# Side-chain substitutions in a nanobody against ribonuclease T1

The target was ribonuclease T1 from Aspergillus.

Target sequence: MLYSKLILLTPLLAHLTLASPNTCAYTCGTSCYTVSAISAAQSEGWKLWEEWRTVGKDKYPHTYHDYEGFDFPVEGPYLEFPILRNGEVFTGGEPGADRVIFNRRDEFAGVITHTGAEGDDFVGCDQY

Starting nanobody (both chains are numbered sequentially): QVQLQESGGGLVQAGGSLRLSCAASGYSYIIYKMGWYRQAPGKEREFVAAILIDGSPNYADSVKGRFTISRDNAKNTVYLQMNSLKPEDTAVYYCAAEGDDDSDEVYWGQGTQVTVSS

This is the structural model for those sequences.
């Protein structure tokens, strides 16, 4: 499971030993998503799912069927929730092209996008 | 189709306790999440509690510490132990279940009335 909390560290020693939460974990086209951005989007999607709630006209989170056949590191069933290029957590309105994918155990699966795909299909975002 | 049958509602004095039950039948799928919503007259339906198949619970802030959700996976039954009841807990309580692992379908019970008098 790749959804790990960052450990609180001293300023100087942390720069030598730990991954920065401000580095791109995924890039969808030119859009960089940090671990913290991904975690925030997933946490909101998970909170909503736990309470049987959705936001937006397309009712997020909802089941992602993985018809594209991505090789996710965790098993489904999967849920999708928008991740926004402006750095804010999706609360409704336009969902954009990018999605965080996680399963019904709140395990992170990946980040996918409509950008560069045909029609309504998805392609994987680049993992770093 | 999953069918949900609630029981255990009724009239109780403030400070009292009730235990709600909800049994699922007609299922052919894993029921990942079971729980409770409530609706008071003139108000929107609100989340009360849910419990995942692994026993992990989640509660609305307004009921934390007073209500306990549990489930019996062998019977596909969810329970809501409601302690220290207050007049503002008065509502119709609806059982909910999410059963199909490839769909977003949510099954709802008919509801059971809980009335807390002062």
């Amino acid at each position: 499971m790749l959804y790990s909390k960052l450990i609180l560290l001293t300023p100087l020693l942390a720069h030598l030993t730990l991954a920065s939460p401000n580095t791109c974990a995924y890039t969808c086209g030119t859009s960089c998503y940090t671990v913290s951005a991904i975690s925030a989007a997933q946490s909101e999607g998970w909170k909503l799912w736990e309470e049987w709630r959705t936001v937006g006209k397309d009712k997020y989170p909802h089941t992602y069927h993985d018809y594209e056949g991505f090789d996710f590191p965790v098993e489904g069933p999967y849920l999708e929730f928008p991740i926004l290029r402006n750095g804010e957590v999706f609360t409704g309105g336009e969902p954009g092209a990018d999605r965080v994918i996680f399963n019904r155990r709140d395990e992170f699966a990946g980040v996918i996008t409509h950008t560069g795909a045909e029609g309504d299909d998805f392609v994987g975002c680049d993992q770093y | 189709q999953v069918q949900l049958q609630e029981s255990g509602g009724g009239l109780v004095q403030a400070g009292g306790s009730l235990r709600l039950s909800c049994a699922a039948s007609g299922y052919s799928y894993i029921i990942y999440k079971m729980g409770w919503y409530r609706q008071a007259p003139g108000k929107e339906r609100e989340f009360v509690a849910a419990i995942l198949i692994d026993g992990s619970p989640n509660y609305a802030d307004s009921v934390k510490g007073r209500f306990t959700i549990s489930r019996d996976n062998a019977k596909n039954t969810v329970y809501l132990q409601m302690n220290s009841l207050k007049p503002e807990d008065t509502a119709v309580y609806y059982c909910a279940a999410e059963g199909d692992d490839d769909s977003d379908e949510v099954y709802w019970g008919q509801g059971t009335q809980v009335t807390v008098s002062s």

All structures and binding outcomes described here came from computation, not from experiment.

## Step 1: L52R and N58S

Substituting L52R and N58S together in CDR2 improved predicted binding. The binder's Leu52 had rested against Trp46 and Trp49 in a target helix. Arginine kept that contact and added a salt bridge to the target's Glu50, while Ser58 hydrogen-bonded to the same glutamate, which Asn58 had simply lain against. Arginine can suit such a mixed surface, since its long stem covers aromatic rings and its tip pairs with acids, although this step could not divide the credit. The double variant became the incumbent, the best design so far and the basis for further substitutions.

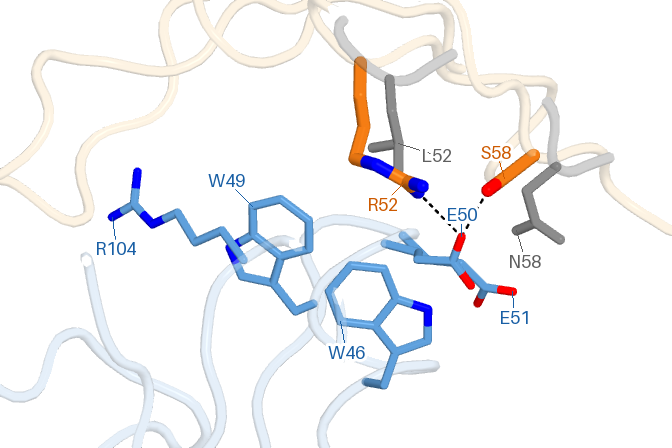
L52R and N58S near the target's Trp46, Trp49, Glu50, Glu51 and Arg104, with old side chains gray, new ones orange and target residues blue. In every panel, a dashed line is a polar contact in that particular model; the discussion ignores those that don't recur across predictions.

## Step 2: K33R and S103N

K33R in CDR1, combined with S103N in CDR3, gave a much poorer predicted binder. Like the lysine, Arg33 hydrogen-bonded to the backbone of the target's Trp49 and lay against Trp49 and Trp52. Ser103 had only grazed the target, and Asn103 made no lasting contact. Elsewhere, the binder's Arg52 lost touch with the target's Trp46, and its Asp101 lost a backbone hydrogen bond to the target's Arg104. The bulkier arginine may have unsettled its neighbours, but neither substitution could be singled out. Both were discarded.

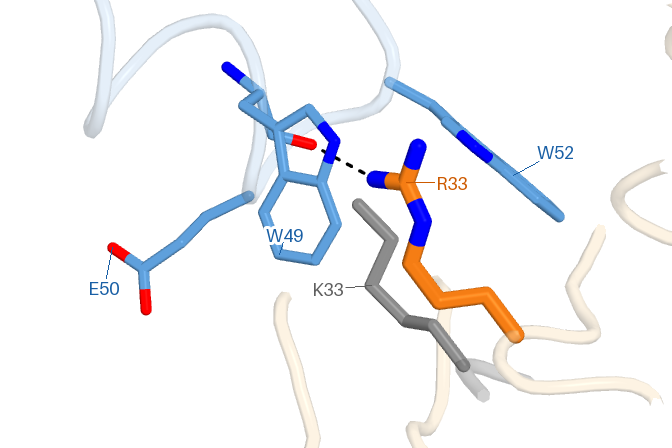
K33R beside the target's Trp49, Glu50 and Trp52.

## Step 3: V106I

The CDR3 substitution V106I was expected to reduce affinity. Valine and isoleucine both sat against the target's Trp52, a loop residue just beyond the helix. The binder's Tyr32 lost contact with the target's Trp49, but its Lys33 and Phe47 gained contacts, so these changes offered no clear explanation. Possibly the space beside the indole ring was too snug for an extra carbon. Val106 was retained.

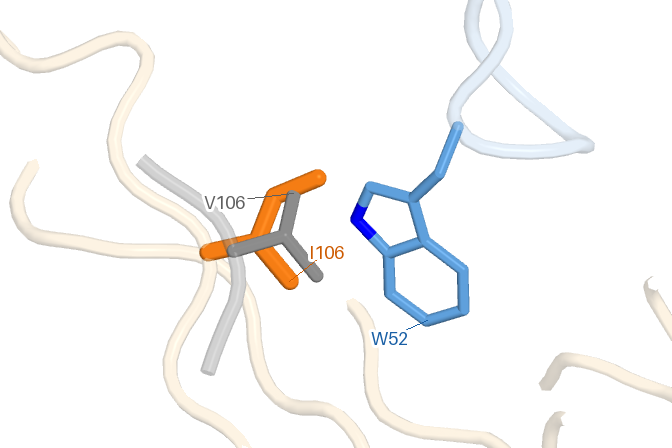
V106I beside the target's Trp52.

## Step 4: D102N and V106D

Predicted binding was greatly reduced by D102N and V106D, both in CDR3. Asp102 had touched the target's His65, whereas Asn102 found no regular partner. Asp106 stayed against the target's Trp52 and hydrogen-bonded to it, but placed a charge where a nonpolar group had been. The binder's Asp101 and Asp104 also lost backbone-mediated hydrogen bonds to the target's Arg104 and Thr63, respectively, suggesting a wider loosening of the loop. The pair was not kept.

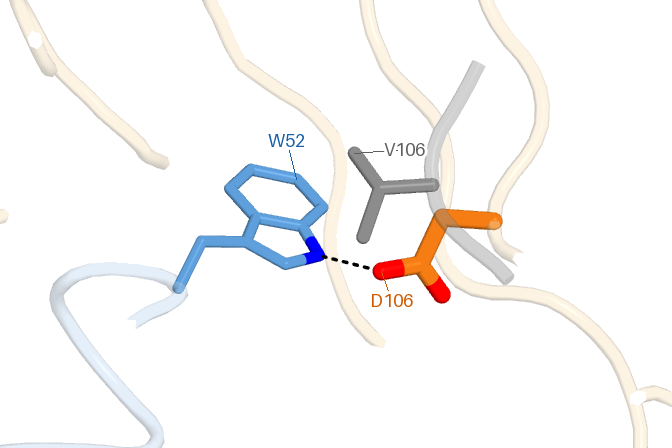
V106D beside the target's Trp52.

## Step 5: E98W and D101F

Together, the CDR3 substitutions E98W and D101F were predicted to weaken binding severely. In the incumbent, both acidic residues engaged the target's Arg104, Glu98 through a salt bridge and Asp101 through a backbone hydrogen bond. The variant could not be placed reliably on the target, so its contacts could not be read. Crowding or lost polar interactions were plausible causes, and the incumbent stood.

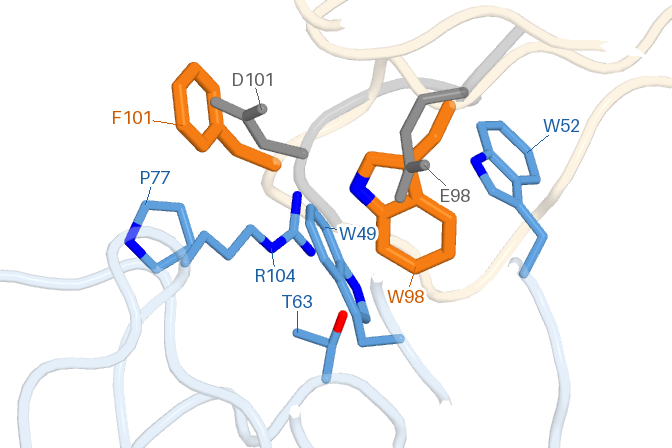
E98W and D101F with the target's Trp49, Trp52, Thr63, Pro77 and Arg104.

## Step 6: E98A

On its own, E98A made the nanobody a far poorer predicted binder. The salt bridge from Glu98 to the target's Arg104 disappeared, and alanine only brushed the target's Trp52. Because truncation removed reach, hydrogen bonding and charge at once, it did not show which mattered most. Glu98 stayed.

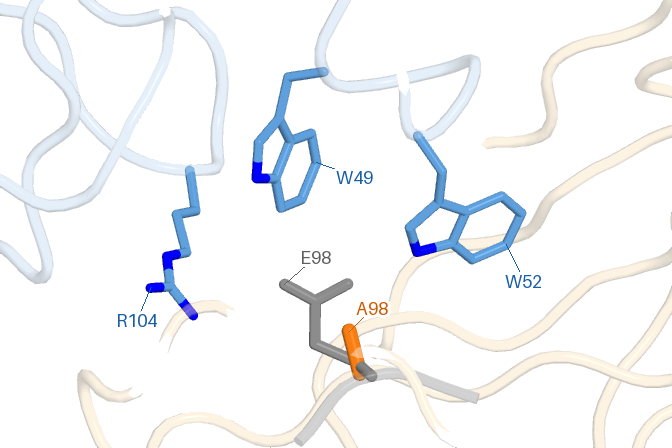
E98A near the target's Trp49, Trp52 and Arg104.

## Step 7: S58W

S58W, in CDR2, was expected to enhance affinity. Serine had offered a hydrogen bond to the target's Glu50. Tryptophan spread across Trp46, Lys47, Glu50 and Glu51 of the target helix and hydrogen-bonded to Glu51. The indole probably suited this site because it could cover the carbon-rich parts of those side chains while still donating a hydrogen bond. The binder's Lys33 also gained contact with Glu50, and the improvement came even though its Glu98 lost the salt bridge to the target's Arg104. This variant became the incumbent.

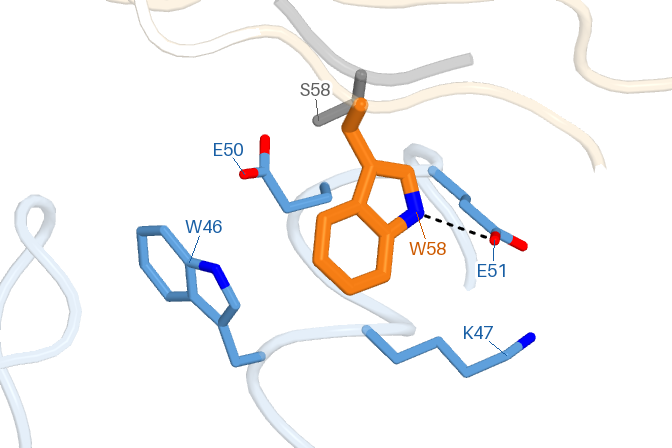
S58W beside the target's Trp46, Lys47, Glu50 and Glu51.

## Step 8: E98Y and S103N

With E98Y and S103N in CDR3, predicted binding was reduced. In the incumbent, Glu98 hydrogen-bonded to the target's Trp49 and Trp52, whereas tyrosine merely skimmed them and Arg104. Asn103 again lacked even the faint contacts of serine. The lost hydrogen bonds were a likely cause, though the asparagine may have contributed. Neither substitution was carried forward.

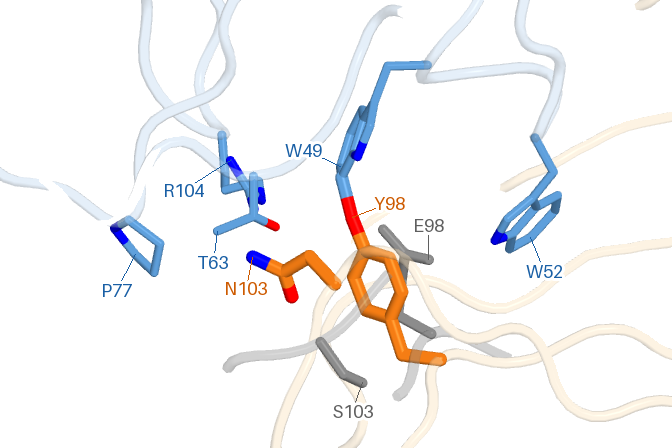
E98Y and S103N with the target's Trp49, Trp52, Thr63, Pro77 and Arg104.

## Step 9: D100Y

The CDR3 substitution D100Y produced a better predicted binder. Direct contacts did not explain this, for Asp100 had only grazed the target's Arg104 and Tyr100 had no consistent partner. Its neighbours did change: Asp101 gave up contact with the target's Pro77 and formed a salt bridge with Arg104, and Asp102 met the target's Thr63. Removing a charge from this very acidic loop may have let it settle differently. Tyr100 joined the incumbent.

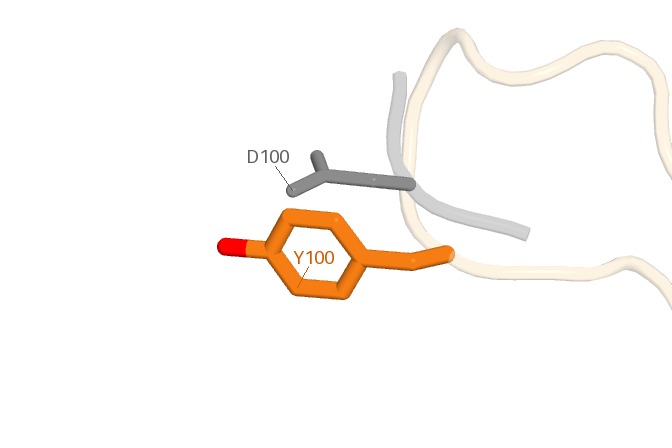
D100Y, with no target residue close enough to be drawn.

## Step 10: R52L

The CDR2 reversion R52L was predicted to weaken binding greatly. Leucine still lay against the target's Trp46 and Trp49, but it could supply neither arginine's salt bridge to the target's Glu50 nor its hydrogen bond to the backbone of the target's Arg104. The salt bridge from the binder's Asp101 also vanished. This single substitution suggested that nonpolar contact alone was insufficient here, and Arg52 was kept.

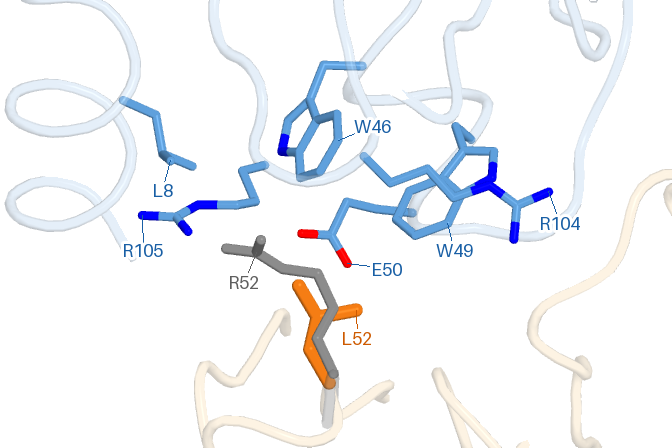
R52L among the target's Trp46, Trp49, Glu50, Arg104 and Arg105.

## Step 11: R52W

R52W, at the same CDR2 position, was expected to reduce affinity sharply. No dependable bound arrangement emerged. A rigid, neutral indole could not reproduce arginine's salt bridge to the target's Glu50 and may also have been too broad for the site. The incumbent retained its arginine.

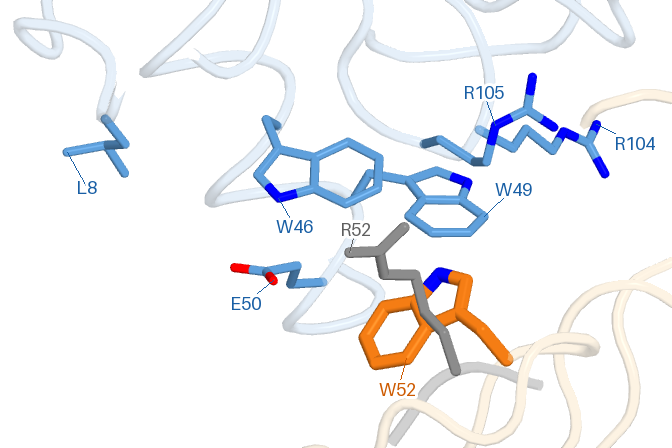
R52W with the target's Trp46, Trp49, Glu50, Arg104 and Arg105.

## Step 12: D101Q

After D101Q in CDR3, predicted binding was essentially unchanged. Glutamine preserved the backbone hydrogen bond to the target's Arg104 but gave up the salt bridge. That ion pair apparently added little, as can happen where water competes for both charges. The incumbent kept Asp101.

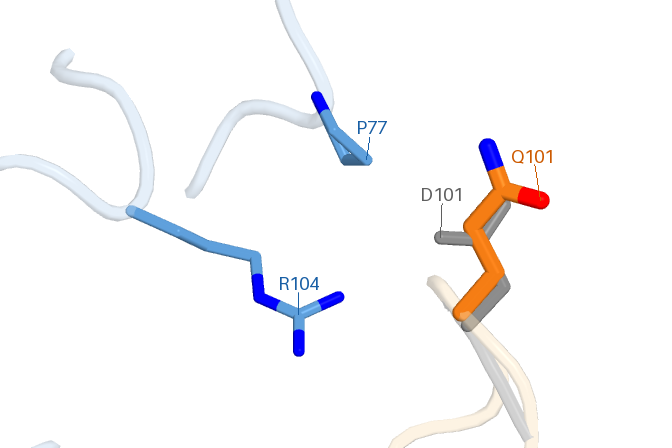
D101Q near the target's Pro77 and Arg104.

## Step 13: V106D

Introduced alone in CDR3, V106D greatly reduced predicted binding. Aspartate remained against the target's Trp52, this time without a hydrogen bond. The binder's Tyr32 lost its hold on the target's Trp49 and the Arg104 backbone, and its Trp58 left the target's Trp46. Stripping water from a carboxylate beside an aromatic ring was probably costly. This substitution could have accounted for the loss in step 4, so the effect of D102N remained unknown. Val106 stayed.

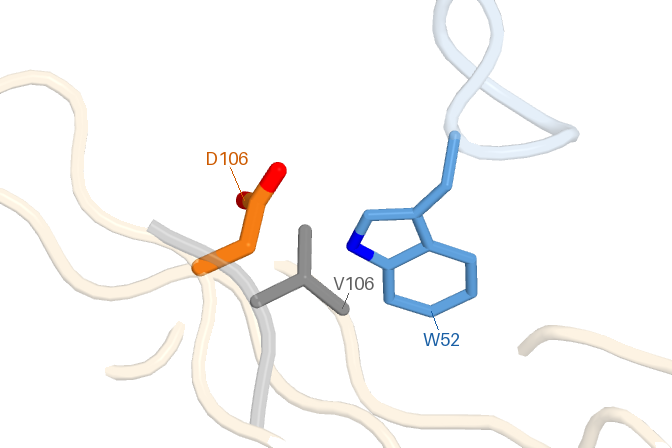
V106D next to the target's Trp52.

## Step 14: E98Q

E98Q left predicted binding about the same. Like glutamate, glutamine at this CDR3 position lay against the target's Trp52 and hydrogen-bonded to it, and it also touched the target's Trp49. Set beside the alanine and aromatic variants, this suggested that the position needed a flexible polar side chain of this length more than a negative charge. The incumbent was not replaced.

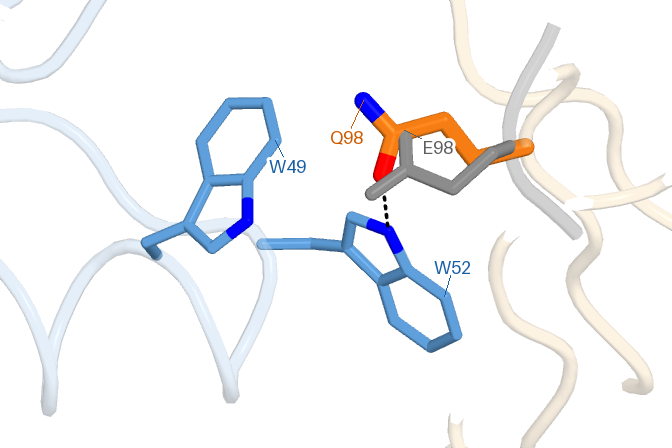
E98Q beside the target's Trp49 and Trp52.

## Step 15: K33Y and S56M

Pairing K33Y in CDR1 with S56M in CDR2 yielded a much poorer predicted binder. Lys33 had hydrogen-bonded to the backbone of the target's Trp49 and Glu50 while lying against both residues and Trp52. Ser56 had made no regular contact. The variant's position on the target was too uncertain to interpret. Loss of the well-connected lysine was the likelier cause, but Met56 was not tested separately. Both substitutions were dropped.

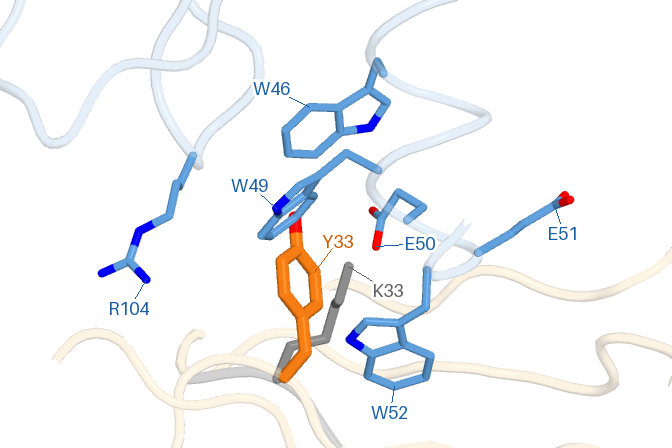
K33Y, with the variant overlaid on the incumbent's pose, near the target's Trp46, Trp49, Glu50, Glu51, Trp52 and Arg104.

## The final design

The best design overall was the incumbent from step 9, which differed from the start by L52R, N58W and D100Y. It was a far better predicted binder than the starting nanobody, and its interface was modelled with confidence.

Final sequence: QVQLQESGGGLVQAGGSLRLSCAASGYSYIIYKMGWYRQAPGKEREFVAAIRIDGSPWYADSVKGRFTISRDNAKNTVYLQMNSLKPEDTAVYYCAAEGYDDSDEVYWGQGTQVTVSS

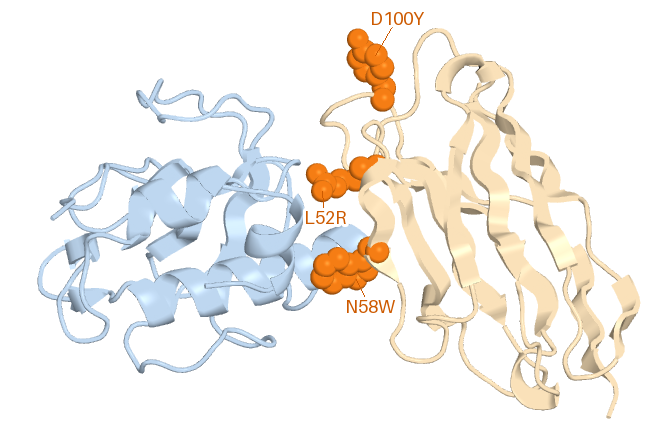
The whole final complex, with the target pale blue, the binder pale orange and side chains that differ from the start shown as orange spheres.

## What the target wants from a binder

Along the target helix, the predictions favored side chains that combined broad contact with a polar group. The binder's Arg52 covered the target's Trp46 and Trp49 while pairing with Glu50, and its Trp58 spanned the helix surface and hydrogen-bonded to Glu51. Lysine at binder position 33 bonded to the helix backbone, and both variants replacing it fared much worse, though each carried a second substitution.

Around the target's Trp52, the predictions favored a compact nonpolar valine at binder position 106 and glutamate or glutamine at 98. The binder's Tyr37, Phe47, Ala50 and Ala96 completed this site but were never varied.

On the target's other loops, the binder's Tyr32 and Asp101 engaged Arg104, while Asp102 and Asp104 together met His62, Thr63 and His65. Charge appeared dispensable at binder position 101, and tyrosine was preferred to aspartate at 100, probably for indirect reasons.

The predictions argued against leucine or tryptophan at binder position 52, alanine at 98, and aspartate or, less strongly, isoleucine at 106. Aromatic residues at 98 also looked unfavorable, although they were tried only in combination.